Target, a bacterial DUF4375 domain-containing protein: MGFMRDIEILWDDLLEAFENPETALAYFLDRETGDIFAVPSDFDDDDFWREMEESEDRFLRIPGFDYDQERLLLHEFIRGLDNASLKGMLLRSFEGKKPYGRLDEILSFYPEEFDRYMAMKEELISDRARRWLEENDLFGAEEEDF

Starting minibinder, 75 residues: PLSEEDREMIRFVRSEAEAFLREEGASDFELHFARLNGPSGRVFPLLKRRGRNSSISIRSVALAIIPILRRFRRR

The predicted pose of the binder on its target:
Amino acid sequence: MGFMRDIEILWDDLLEAFENPETALAYFLDRETGDIFAVPSDFDDDDFWREMEESEDRFLRIPGFDYDQERLLLHEFIRGLDNASLKGMLLRSFEGKKPYGRLDEILSFYPEEFDRYMAMKEELISDRARRWLEENDLFGAEEEDF
Amino acid sequence: PLSEEDREMIRFVRSEAEAFLREEGASDFELHFARLNGPSGRVFPLLKRRGRNSSISIRSVALAIIPILRRFRRR
């Protein structure tokens, strides 16, 4: 009987949580079961949010891919671009800190570069998820059998 | 022990949400009701994935449930 926190976390659900743009939903991991669920960030139930804060050792908030994360990814993507025209266009388009809507519109005309951006995003998100699991001792520290 | 309000919430949300999940073919999700902070805490609806046969995401299911909860709370 696995009473020593033998939990199963579905990788695809964890990646979904780390891809969350943090505009509508908050994702949580139930540390006791490995289940992942989401709640609207504007859920107007104060009792719910208070109880979640009081249960932080059980319900871990999963950090998503917010504006700061996307901005860092974008700067790295632009720095690595070989297409000087696209690079210049993206730099001009994002000087005003309004990158998100224009990025998808611009990259839709550059499918190979769009694929590279998405691959970089996927790798970054996967790396963050693995580190988060390690930082919270979810890869086996609760099993005690490394 | 569930309060009458908790029982009414469970009935309402289960009826509306399970119909949605069935219609969308999202049988991979289970609607769960749990007390988050000990036995005296309030009961809340949680959606948990149990299978991988559906293309429906946690995001999609969560966003569908919110209007149901808001309708219950406005009654």

The site spans the target's strand residues L25, Y27, D35 to P40 and F59, the loop from D42 to D45, and helical stretches from D12 to E16 and D47 to S55. It mixes acidic and hydrophobic side chains. All structures and binding changes here are computed from modelled interfaces, not measured. The starting binder, which is the first running best, has no reliable placement on the target.

## Variant 1: S57→W and R70→S

The S57→W, R70→S variant is predicted to bind more weakly than the running best. It enlarges a loop residue and removes a charge from helix 3. Neither design docks reliably, so contacts cannot explain the result. Both substitutions are dropped.

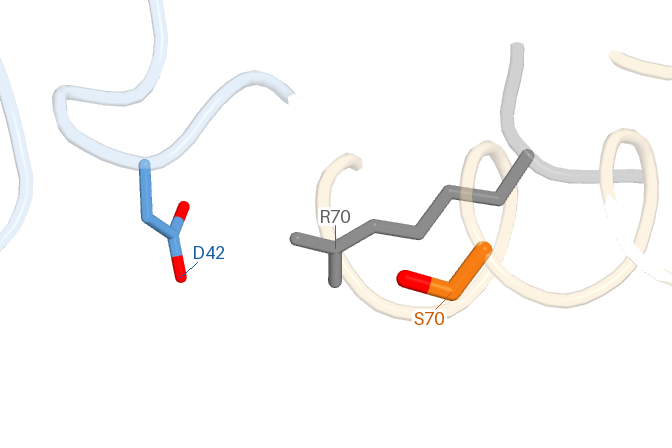
R70→S near target D42, with the old side chain in gray, the new one in orange and target residues in blue. Each close-up shows one of several predicted models, with close polar atoms joined by dashes; only those that persist from model to model count as bonds in the text.

## Variant 2: R59→L

The R59→L variant is expected to lose affinity for the target. Leucine replaces a charged side chain in helix 3, but the binder's position remains too uncertain to say why this hurts. R59 stays.

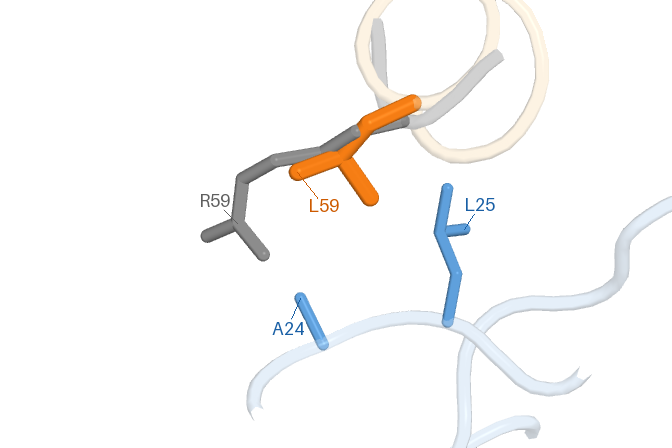
R59→L near target A24 and L25, with the old binder laid onto the new pose.

## Variant 3: H32→V

Carrying H32→V, the binder is predicted to attach more firmly. It now has a credible pose, although V32, in strand 1, makes no consistent contact with the target. Valine favors β-strands, so it may help by steadying the binder's own sheet. This becomes the running best.

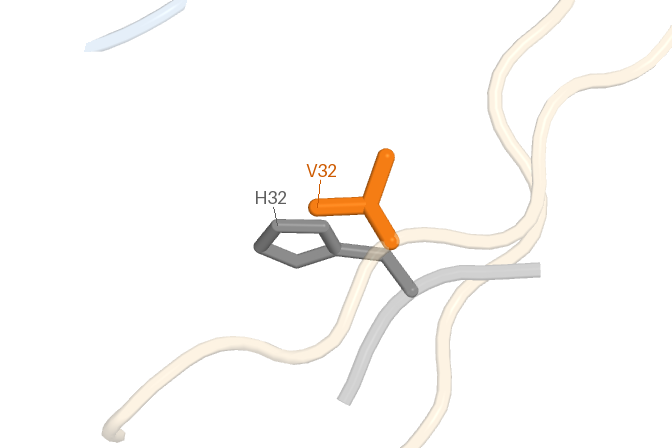
H32→V, with no target residue close enough to be drawn.

## Variant 4: R59→L

On the V32 background, R59→L gives weaker predicted binding than the running best. R59 lies against target L25 and has a backbone hydrogen bond with target E16. Leucine touches target A24 and L25 but lacks that bond.

Nearby, binder R49 leaves target L10 and D13 for a salt bridge with E16, and binder R52 pairs with both D13 and E16. These gains apparently do not compensate, and leucine is dropped.

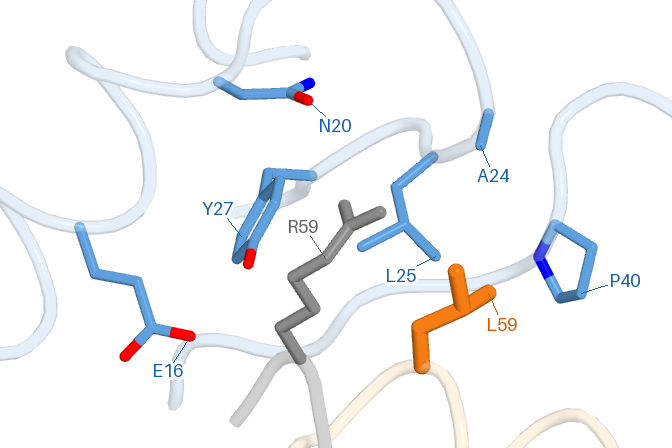
R59→L among target E16, N20, A24, L25, Y27 and P40.

## Variant 5: A34→F and R50→Y

The A34→F, R50→Y variant loses affinity in the model. In strand 1, A34 only grazes target R58, whereas phenylalanine rests against target F59. In the loop, tyrosine gives up the salt bridge from R50 to target D35 and finds no lasting partner. Binder R42 also stops touching target D47. The lost charge pair may outweigh the aromatic contact, but the substitutions are not tested apart. Neither is kept.

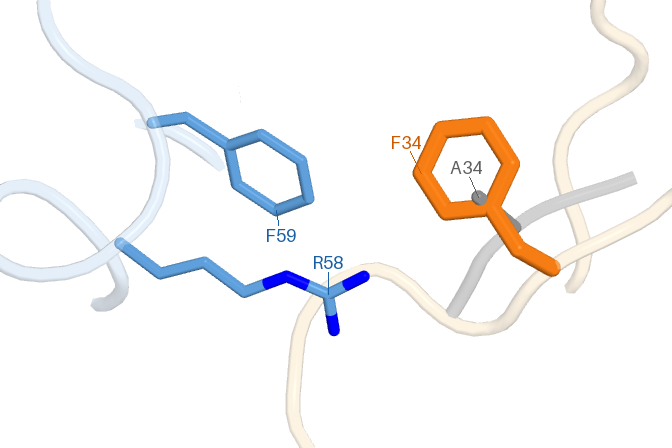
A34→F beside target R58 and F59.

## Variant 6: F44→V and S57→D

With F44→V and S57→D, the binder is expected to hold less firmly. F44, in strand 2, lies against target F48, and loop residue S57 brushes target E16. The variant has no dependable pose. Valine may be too short to replace the ring, or aspartate may be repelled by the acidic surface. Both are discarded.

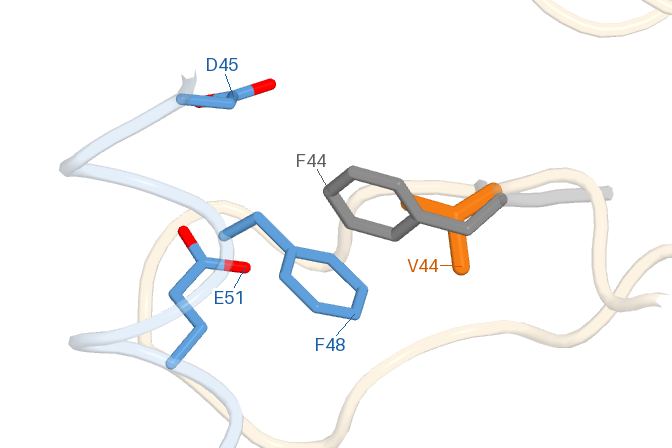
F44→V near target D45, F48 and E51.

## Variant 7: I66→V

The I66→V variant shows predicted binding on par with the running best. Both side chains reach target P40 from helix 3, so the extra carbon seems dispensable. Elsewhere, binder L36 and N37 lose hydrogen bonds to target S55 and E54, while binder S40 gains one to target E51. Binder K48 pairs with target D30 but also nears the like-charged target R58. I66 is retained.

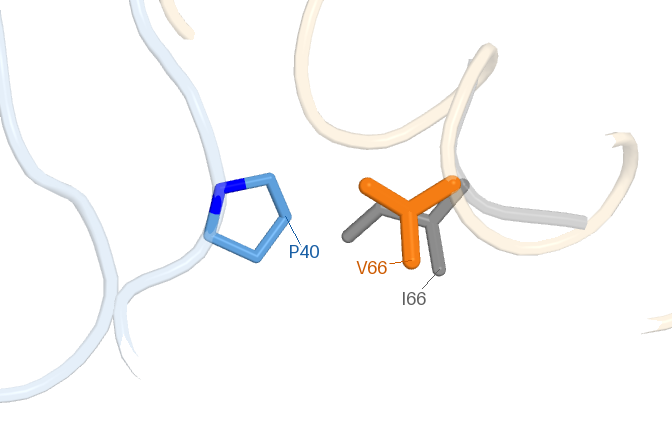
I66→V beside target P40.

## Variant 8: R59→E

The R59→E variant is predicted to gain a great deal of affinity. Glutamate touches target A24 in place of arginine's contacts with E16 and L25, and the whole binder shifts. Binder V32 now meets target F37, and binder P39 and S40 engage target E51, the latter through a backbone hydrogen bond. Binder L36 loses its bond to target S55, and binder N37 leaves target E51 and E54.

An added acid is a surprising help against an acidic target, and simply removing arginine is no explanation, since leucine does worse. The benefit may come from the new seating. This is the new running best.

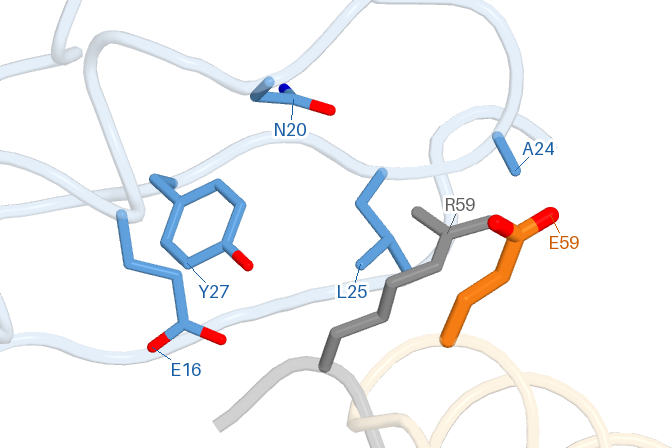
R59→E among target E16, N20, A24, L25 and Y27.

## Variant 9: I58→R

Carrying I58→R, the binder is modelled as attaching far less firmly. I58, in helix 3, nestles against target Y27 and A38, and with arginine the binder no longer settles in a reliable position. A long, charged side chain probably fits this nonpolar patch poorly. I58 stays.

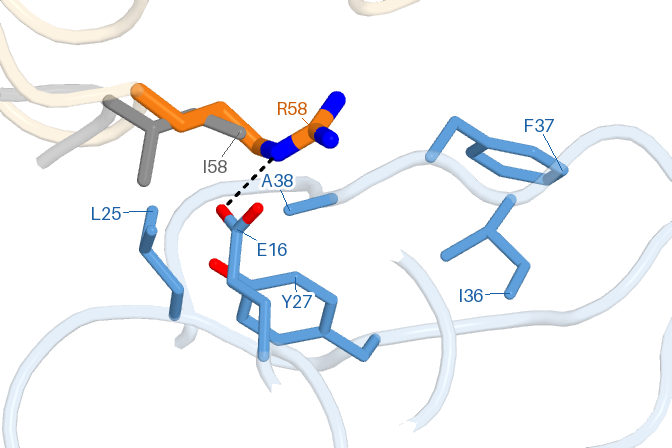
I58→R facing target E16, L25, Y27, I36, F37 and A38.

## Variant 10: N37→S and F44→Y

The N37→S, F44→Y variant is expected to bind more strongly than the running best. Loop residue 37 keeps its backbone hydrogen bond with target S55 and now also rests against it. Tyrosine preserves the ring's contacts with target F48 and E51, gives up D47, and adds a hydrogen bond to E51, for which its hydroxyl is well suited. Binder P39 loses touch with target E51, and binder R73 loses its salt bridge to target D44. Both substitutions enter the running best.

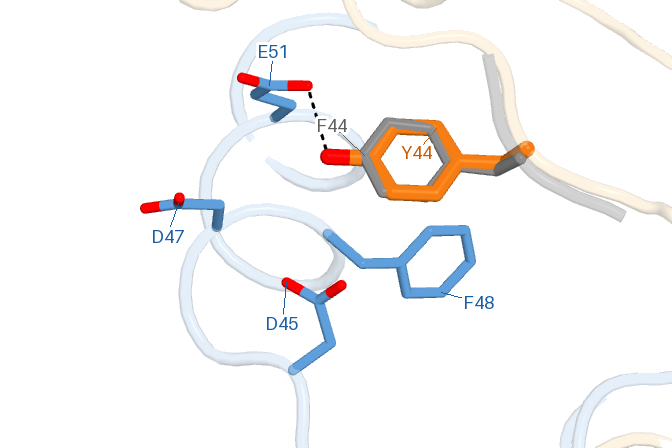
F44→Y among target D45, D47, F48 and E51.

## Variant 11: S60→E

The S60→E variant is computed to lose affinity. Neither side chain at this helix 3 position has a persistent target contact. Binder L46 loses target F48, while binder Y44 gains a hydrogen bond to that residue's backbone. The contacts offer no clear cause, and S60 is retained.

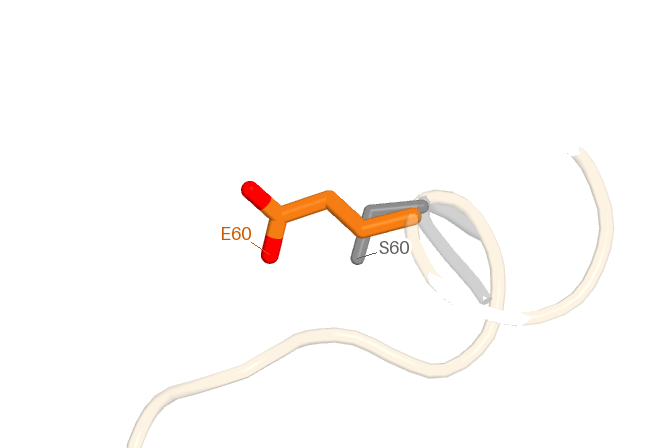
S60→E, with no target residue near enough to be drawn.

## Variant 12: I66→V

With I66→V on this newer background, the binder is predicted to attach about as firmly as before. I66 spans target P40 and F43, while valine reaches only F43. Binder I58 picks up target Y27. Binder L46 and Y44 change as in variant 11, suggesting that their rearrangement alone costs little. The running best keeps I66.

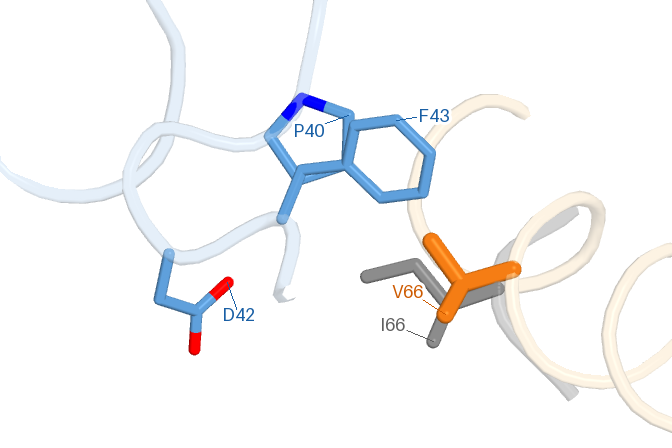
I66→V beside target P40, D42 and F43.

## Variant 13: V32→I and E59→N

The V32→I, E59→N variant shows much weaker predicted binding than the running best. V32 sits against target F37, and E59 against target A24 and L25. With a larger residue at 32 and a shorter, neutral one at 59, the pose becomes uncertain. Either could be responsible, and neither is kept.

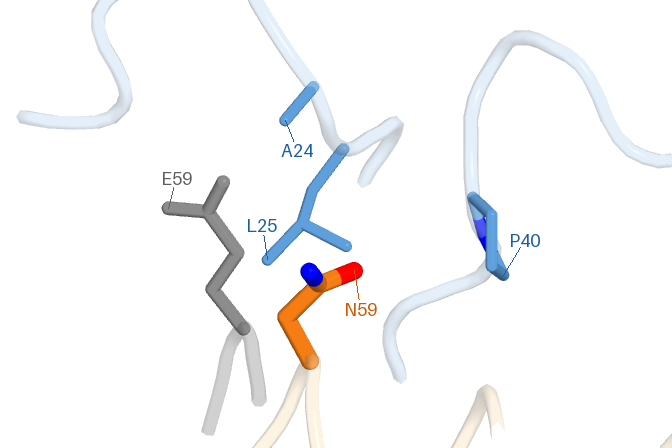
E59→N near target A24, L25 and P40.

## Variant 14: R42→H and L46→A

The R42→H, L46→A variant is expected to lose much of its affinity. In the loop, histidine replaces salt bridges to target D45 and D47 with a hydrogen bond to D45 and simple contact with D47. In strand 2, leucine fills the space among target F37, F48 and F59, whereas alanine reaches only F37.

The binder shifts, and its Y44 moves onto target F37, V39 and F43, abandoning the bond to E51. Binder V32 and S37 lose their contact with target F37 and bond to target S55, respectively. Lost charge and lost bulk are both plausible causes. Both substitutions are dropped.

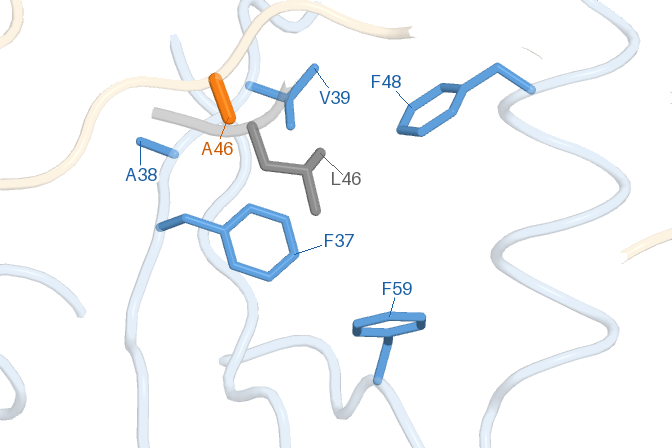
L46→A among target F37, A38, V39, F48 and F59.

## Variant 15: R52→N

Carrying R52→N, the binder is predicted to grip far less firmly. From its loop, R52 forms salt bridges with target D13 and E16, lies along target D12 and hydrogen-bonds to its backbone. Asparagine keeps none of this, presumably because it lacks both the reach and the charge. R52 stays.

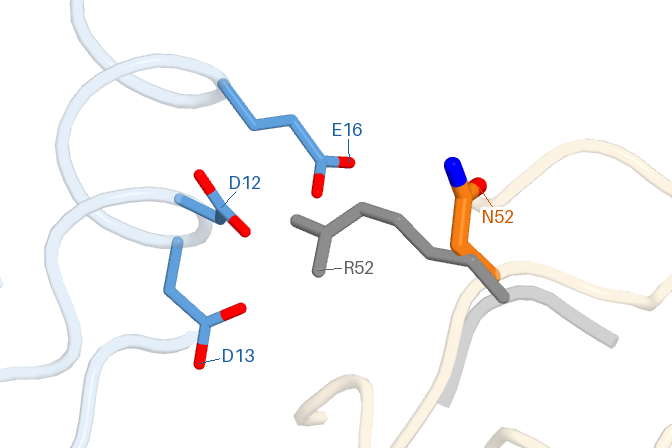
R52→N facing target D12, D13 and E16.

## Variant 16: S37→N

The S37→N variant is expected to bind about as well as the running best. Asparagine touches target S55 and keeps the backbone hydrogen bond, just as serine does. Because this reversal leaves Y44 in place, it points to F44→Y as the source of the gain in variant 10. S37 remains.

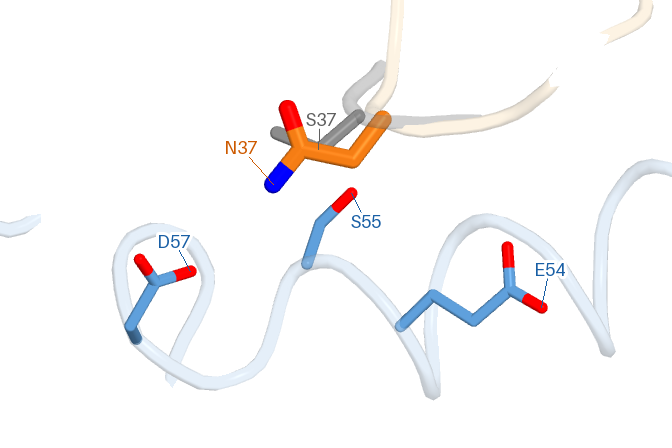
S37→N near target E54, S55 and D57.

## Variant 17: V32→R

The V32→R variant suffers a large loss of predicted affinity. Arginine still touches target F37 and even adds a salt bridge to target D35, while binder L46 loses target F48. These contacts do not explain so large a drop. As with histidine, the binder's strand may be less well served than by a compact, branched residue. V32 stays.

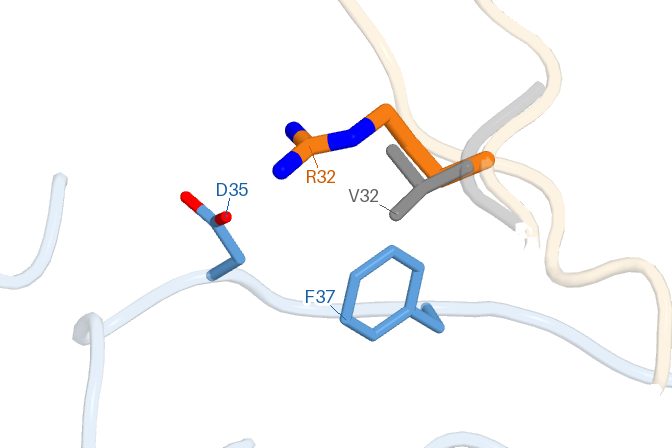
V32→R beside target D35 and F37.

## Variant 18: I58→K and R70→M

With I58→K and R70→M, the binder attaches far less firmly in the model. In helix 3, I58 contacts target A38 and R70 forms a salt bridge with target D44. The variant cannot be placed reliably. Lysine echoes the earlier arginine at 58, but methionine also removes a charge pair, so their shares are unknown. Neither is carried forward.

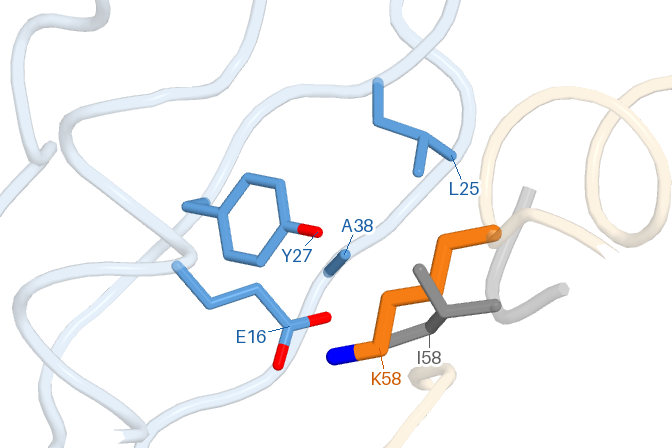
I58→K facing target E16, L25, Y27 and A38.

## Variant 19: R42→K

The R42→K variant is predicted to bind much more weakly than the running best. Lysine keeps the salt bridges to target D45 and D47 and also lies against D47, so the contacts do not account for the loss. Arginine's broad guanidinium group may bridge the carboxylates better than lysine's amine. R42 stays.

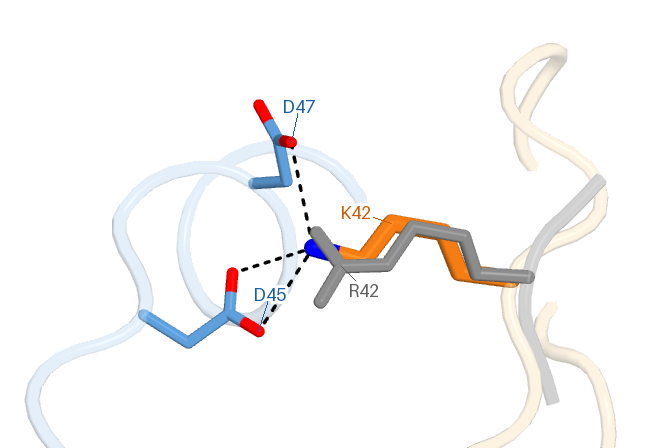
R42→K beside target D45 and D47.

## The best design and what the target wants

The best design is variant 10, which carries H32→V, N37→S, F44→Y and R59→E. It has a confidently modelled interface and far stronger predicted binding than the start.

Final sequence: PLSEEDREMIRFVRSEAEAFLREEGASDFELVFARLSGPSGRVYPLLKRRGRNSSISIESVALAIIPILRRFRRR

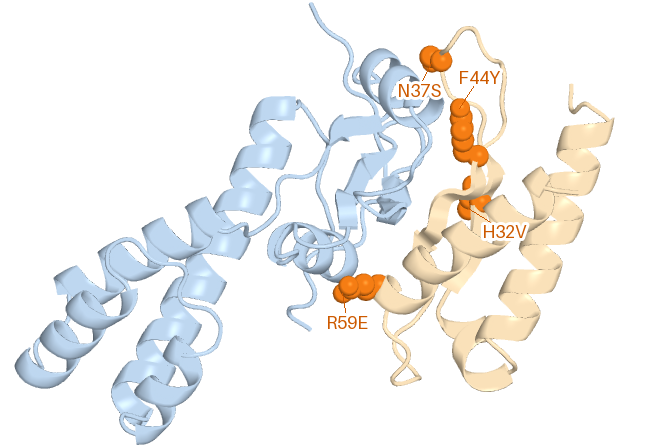
The final complex, with the target in pale blue, the binder in pale orange and side chains that differ from the start as orange spheres.

The predictions favor a hydrophobic center edged with positive charges. Binder V32, L36, Y44 and L46 cover the target patch formed by F37, F48, M52 and F59, while binder L47 pairs backbone to backbone with target A38. Position 32 does best with compact valine, and position 44 with an aromatic ring that can also hydrogen-bond to target E51. In helix 3, binder I58 covers target A38, and binder A62, L63, I66 and L69 cover target P40 and F43.

Around this center, arginine is favored at binder position 42, against target D45 and D47, and at 52, against target D12, D13 and E16. Binder K48, R49, R70 and R73 pair with target D35, E16, D44 and D45, respectively, though none is tested alone. Binder position 59, beside target A24 and L25, prefers glutamate to arginine or leucine. Position 37 accepts serine or asparagine, and 66 isoleucine or valine.

The predictions argue against positive side chains at binder positions 32 and 58, glutamate at 60, and replacing R52 or R42, the latter even with lysine. Shrinking the hydrophobic residues at 44 or 46 also looks risky, although that evidence comes only from paired substitutions.